# Interface edits in a nanobody against a DUF3168 domain-containing protein

## The starting interface

The starting design is a 118-residue nanobody (VHH) that lies across the strands of its target, a DUF3168 domain-containing protein. Every structure and effect described here is computed rather than measured. Residues are numbered sequentially along each chain, not by an antibody scheme.

Target sequence: MNDFINILHGELKHIHKETYYENATTKAVMPYLVYAVGDDKEPWGRKNIMLTIDIYGTSAHLAKIDQLITDLENNLHRKRLSSAEFGAAISYLSSQKVPDPDPNIRRKEVRFILRTYFKQ

Starting binder: EVKLVESGGGLVQPGGSLRLSCAASGFTVSTYFMGWYRQTPGKQRDLVADISRGGAILYGDSVKGRFTISRDNTKNTVYLQMNSLKPEDTAVYYCAALSFDSSPGLYWGQGTQVTVSS

Structure prediction before any mutation:
């Protein structure tokens, strides 16, 4: 798990440097990505896991947010990631605008499905 | 074998309504994450609506309040009721099912065209 998350994190940071697992820090610079893999209702060890990537910005970043969605799809769709313990094939599912309680925040969410398998 | 068959698409005038159906075989719709997604040429596929195994529903921002996803376990079918249709809703609409426990885990229907124009 941690080894796979480290590999996934590296791939996402290669696409966009302001990338955070589960929570952004107070030092995060917009636009930034926050991603999560599964949730409490969908425990690890299942073969198919949702990857959710939230992109945060302001109205000044709308074009860059849309470009990031394109970059994420182009780089991740059909990509295979592998660690010593298991691998995953990544498939694009969808994107959407997400309202934020802060009216100055523009947020979009991108979802991928990870088809996972354990090695050995 | 998991199979998804969409129906109910067509041509409708702005302000009109359509009901899409996704008939499933090879699994029980209440045990899968089910969703409707749409795509226009040259754009990424957008979320329209999905429903979790536990019944939690999420709508795309542009359809919230106008579209309703529902599940009929007796017919093993997921529906999308689309009201107050706009030209911007024109797209191919796809049904998808996601299994968290089996392979392959993501299944798509063939899509049904919805066209909203006067």

In the binder's framework, R45 and L47 pair their backbones with target S95, Y37 and W108 rest on target L93, and Q44 reaches target I69 and T70. Among the binder's loops, F33 of CDR1 meets target M50, D50 and R53 of CDR2 form salt bridges with target R111 and E42 respectively, and CDR3 runs along target R46 to N48. Below, residues belong to the binder unless assigned to the target.

## CDR2 and CDR3 along the target's loop and strands

The first candidate is F100->Y/G105->N. F100 lies against target E42 and R46 and pairs its backbone with target K47, while G105 grazes target N48. The edits are predicted to impair binding severely. No reliable pose emerges, so the cause is unresolved.

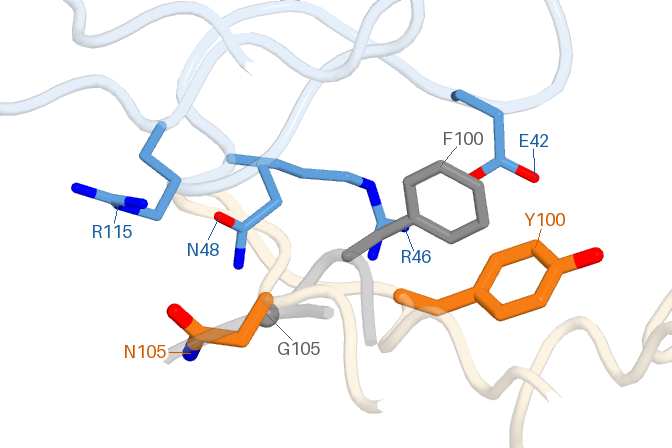
F100->Y/G105->N is laid onto the earlier pose near target E42, R46, N48 and R115, with old side chains gray, new ones orange and target residues blue. Throughout, dashed lines are the polar contacts of just the one model drawn; only those that persist from model to model count as bonds in the text.

Y59->R/L98->F replaces a CDR2 tyrosine that brushes target Q96 and a CDR3 leucine resting on target I113. The modeled complex is strongly destabilized. Its geometry is uncertain, and neither edit can be singled out.

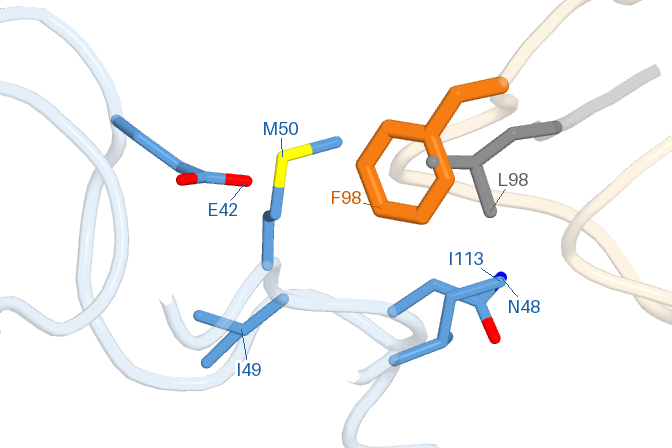
L98->F is shown near target N48, M50 and I113.

D50->Q/F100->Q removes the charge paired with target R111 and the ring against target E42 and R46. With these edits, predicted binding goes down sharply. The binder cannot be placed with confidence, and either loss could be responsible.

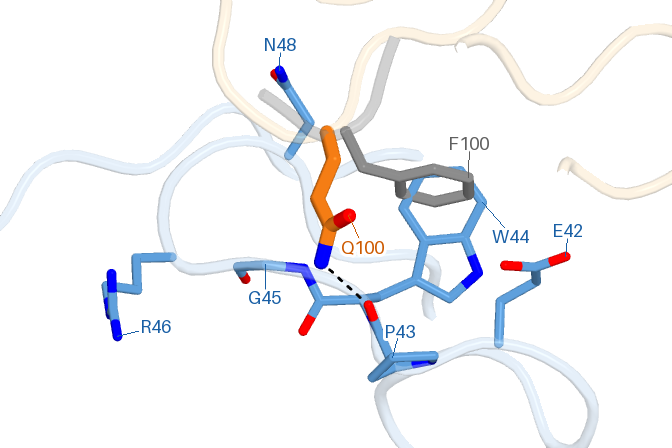
F100->Q is shown beside target E42 to R46 and N48.

D101->G/S103->E alters an aspartate bridged to target R46 and a serine that skims target K47. This candidate's computed affinity sinks below the incumbent's. Neither new residue holds a steady contact, and S99 loses its hydrogen bond to target N48. New packing of F33 and L106 on target L93 apparently fails to compensate.

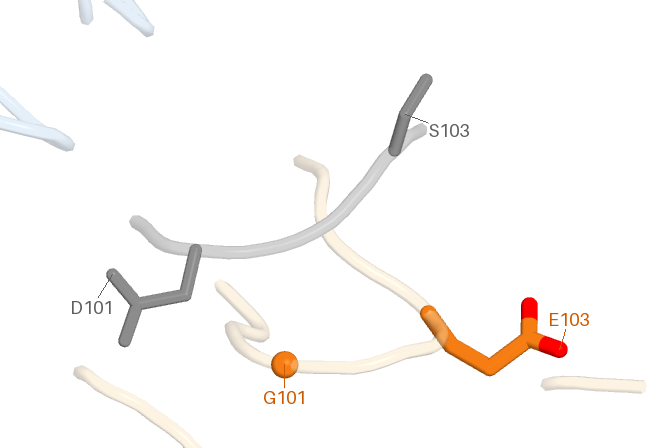
D101->G/S103->E is shown with the old binder laid onto the new pose and no target residue near enough to draw.

D101->L changes only the aspartate paired with target R46. The binder's predicted hold loosens. There is no dependable pose, but leucine, like glycine, lacks a polar side chain to offer this charged loop, which may explain the decline.

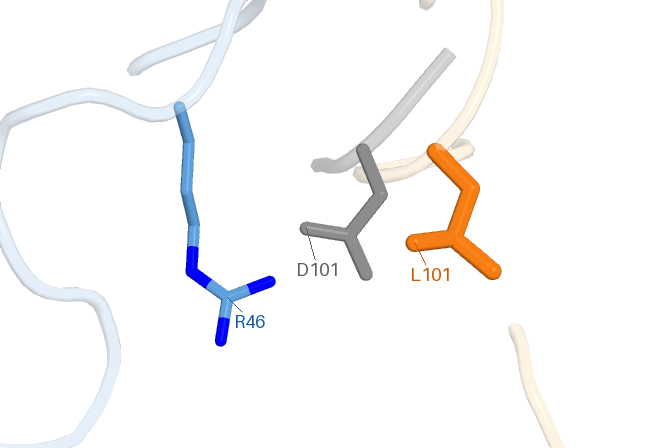
D101->L is laid onto the earlier pose beside target R46.

The next candidate, D50->N/D101->E, edits the salt-bridge partners of target R111 and R46. The computed effect is a much looser hold. No clear pose shows whether neutralizing one acid or lengthening the other matters more, although both edits are chemically conservative.

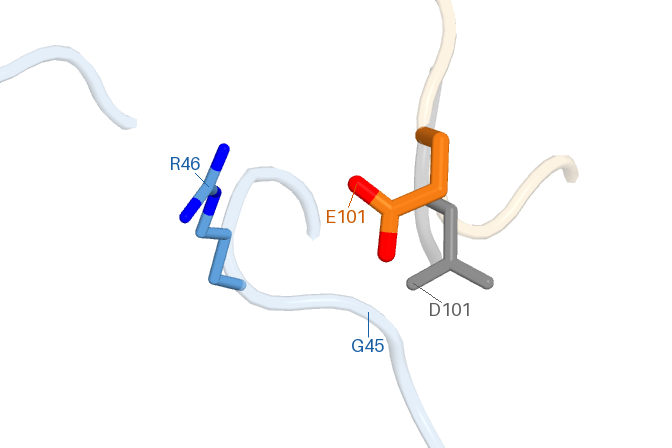
D101->E is shown near target G45 and R46.

L98->V shortens the side chain resting on target I113. The edit is predicted to improve binding greatly, and the candidate becomes the incumbent. V98 keeps that contact, while F100 stops leaning on target R46. The contacts do not explain the gain, though a smaller, β-branched residue may seat the base of CDR3 more comfortably.

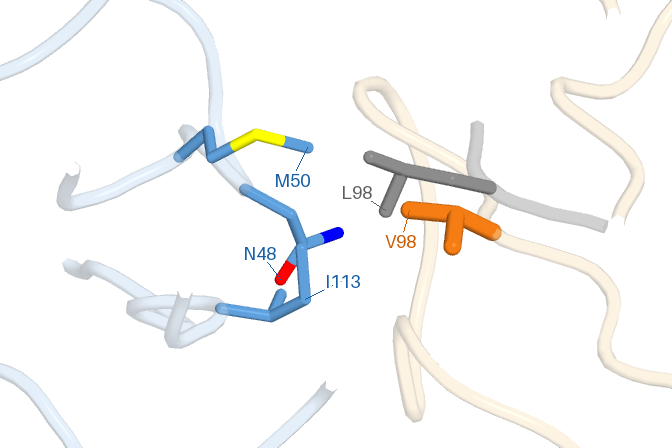
L98->V is shown with target N48, M50 and I113.

## The charged patches facing CDR2 and CDR3

Built on V98, L58->R/S103->D replaces a leucine that grazes target Q96 and R111 and a serine now hydrogen-bonded to target K47. The modeled complex is stabilized, and both edits are carried forward. R58 forms a salt bridge with target E109 and lies against target R111 despite their like charges. D103 bridges target K47 and R115, while R53 engages target E42 more closely. Charge complementarity is the likely benefit, though neither edit is tested alone.

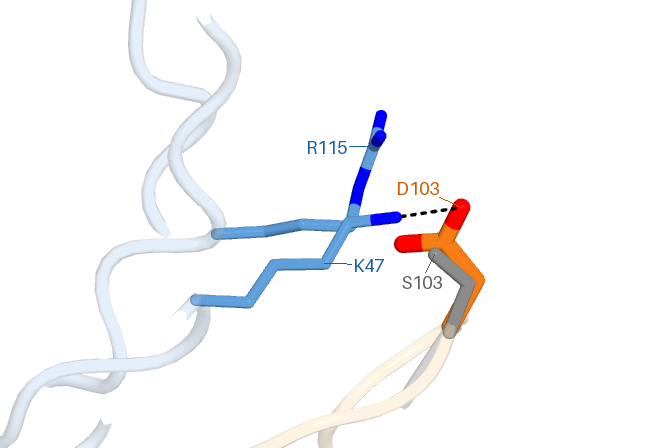
S103->D is shown with target K47 and R115.

R53->K/R58->Y replaces the arginines paired with target E42 and E109. Predicted binding goes down steeply. K53 keeps the salt bridge but loses the packing and backbone hydrogen bond to target E42, and Y58 settles on target Q96 with no charge to offer target E109. Either loss may contribute.

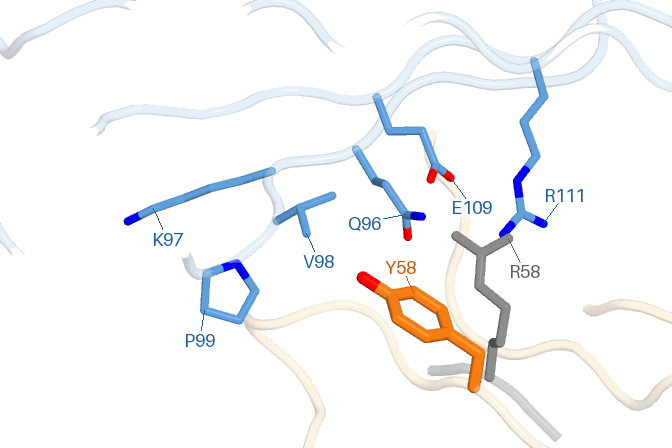
R58->Y is shown near target Q96, E109 and R111.

R58->S/D103->E edits the partner of target E109 and the acid bridging target K47 and R115. Affinity is expected to fall below the incumbent's. E103 retains both bridges, whereas S58 makes no lasting contact and R53 loses part of its grip on target E42. This suggests, without isolating it, that removing R58 is the costlier edit.

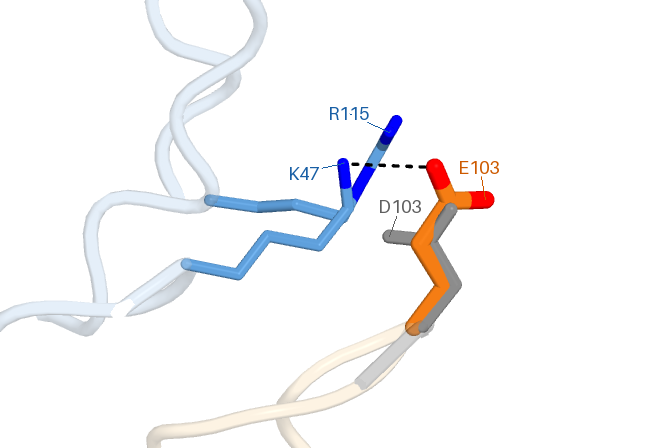
D103->E is shown with target K47 and R115.

S52->G removes a CDR2 side chain that only brushes target K41 and E42. The predicted hold is essentially unchanged, and the incumbent keeps S52. G52 has no steady contact, so the serine seems to contribute little. F100 and D101 also lose hydrogen bonds to the backbone of target R46, at no evident cost.

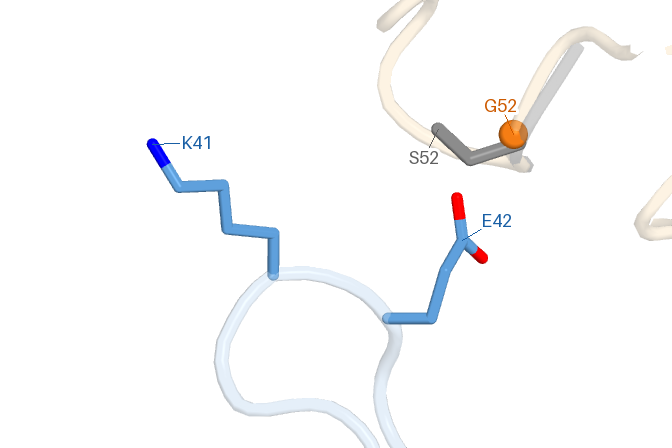
S52->G is shown near target K41 and E42.

## The hydrophobic face of the strands

L106->T puts a smaller, polar residue where a CDR3 leucine covers target L93 and I113. The expected effect is a far looser hold. T106 hardly reaches target I113, and F100 loses its backbone pairing with target K47. Leucine probably both shields this nonpolar patch and steadies CDR3.

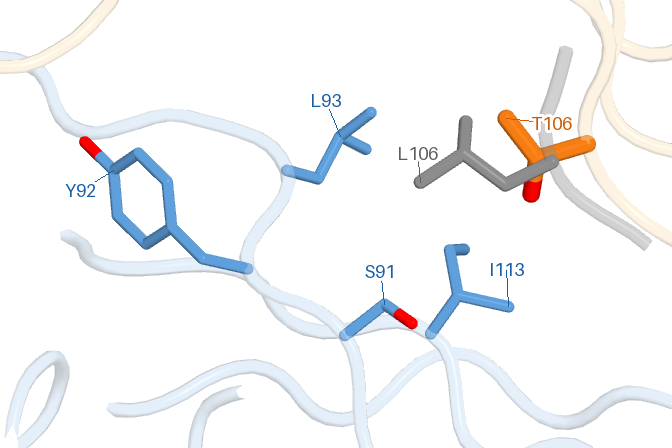
L106->T is shown with target S91, Y92, L93 and I113.

F33->H/R58->Y changes the ring on target M50 and the arginine bridged to target E109. The pair is predicted to weaken binding greatly. H33 makes no stable contact, Y58 again rests on target Q96, and R53 disengages from target E42. Histidine may be too polar for the methionine, but the lost salt bridges could matter as much.

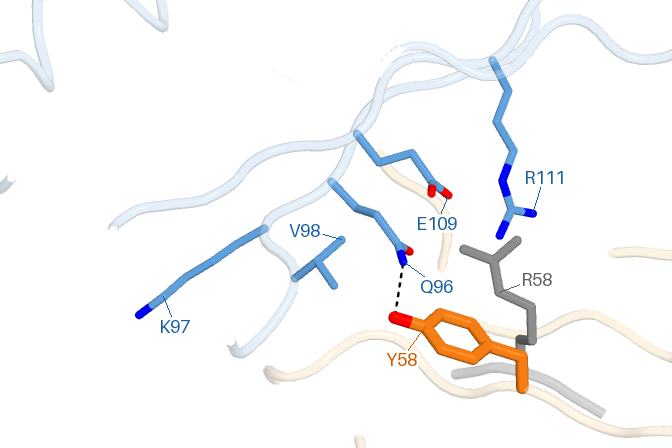
R58->Y is shown among target Q96, K97, E109 and R111.

G105->H adds a ring where glycine lightly touches target N48 and I113. When modeled, the complex is markedly destabilized. H105 contacts target A89, I113 and R115 and hydrogen-bonds to target S91, yet F100 loses its backbone pairing with target K47 and N48. The added bulk seems to displace CDR3, costing more than the new contacts return. The earlier result with N105 fits this reading.

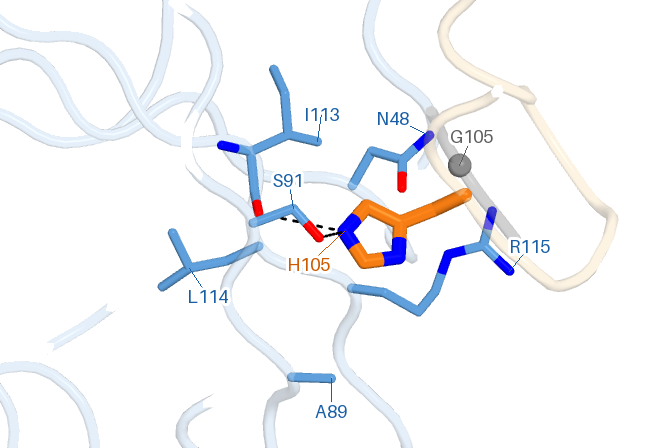
G105->H is shown near target N48, A89, S91, I113 and R115.

## The backbone pairing of CDR3

F100->R replaces a residue whose ring now rests on target E42 and G45 and whose backbone pairs with target R46, K47 and N48. Predicted binding goes down. R100 keeps only a backbone hydrogen bond to target N48 and forms no salt bridge with target E42. The phenyl ring probably positions the backbone for pairing.

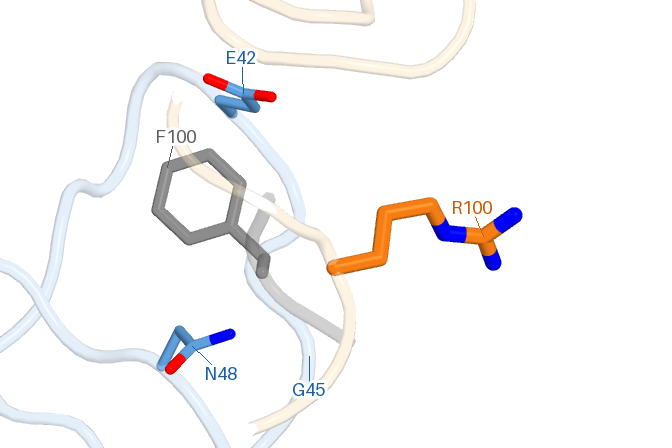
F100->R is shown with target E42, G45 and N48.

F100->N/L106->I changes that same ring and the leucine over target L93 and I113. Computed affinity sinks far below the incumbent's. I106 keeps both contacts and adds target S91, but N100 only skims target K47 and N48, and R53 loses target E42. Loss of the ring is the likelier cause, although isoleucine's different shape may contribute.

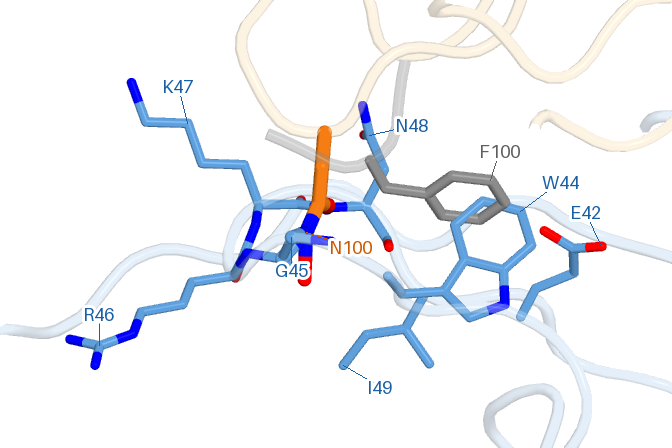
F100->N is shown near target E42, G45, K47 and N48.

## The whole interface

The best design is L58->R/L98->V/S103->D. It is predicted to bind far better than the start, with a confidently modeled interface.

Final binder: EVKLVESGGGLVQPGGSLRLSCAASGFTVSTYFMGWYRQTPGKQRDLVADISRGGAIRYGDSVKGRFTISRDNTKNTVYLQMNSLKPEDTAVYYCAAVSFDSDPGLYWGQGTQVTVSS

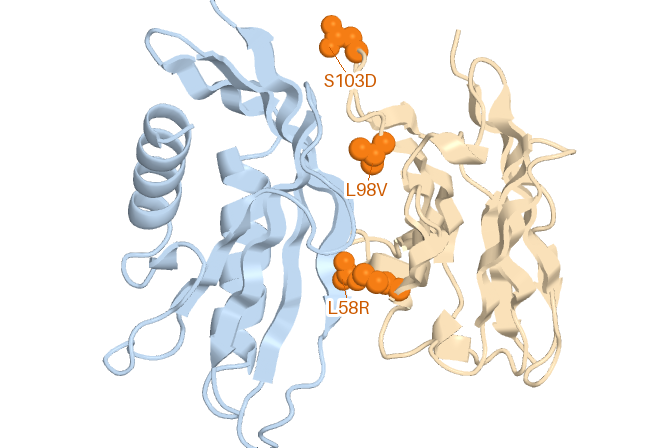
The final complex is shown with the target pale blue, the binder pale orange and the side chains that differ from the start as orange spheres.

The predictions favor closely fitted nonpolar side chains over target M50, L93 and I113: valine at 98, leucine at 106 and, less certainly, phenylalanine at 33. They also favor F100 and G105, which appear to keep CDR3 paired with the backbone of target K47 and N48. Framework residues Y37, Q44, R45, L47 and W108 contact the target in both the starting and final designs, but their alternatives are untested.

Around this core, the predictions favor complementary charges: arginine at 53 and 58 for target E42 and E109, and an acid at 103 for target K47 and R115, all on the evidence of paired edits. They support keeping D101 and possibly D50, although neither forms a salt bridge in the final model. They disfavor bulk at 105, a small polar residue at 106, loss of the phenyl ring at 100, and new contacts gained at the expense of CDR3's backbone pairing.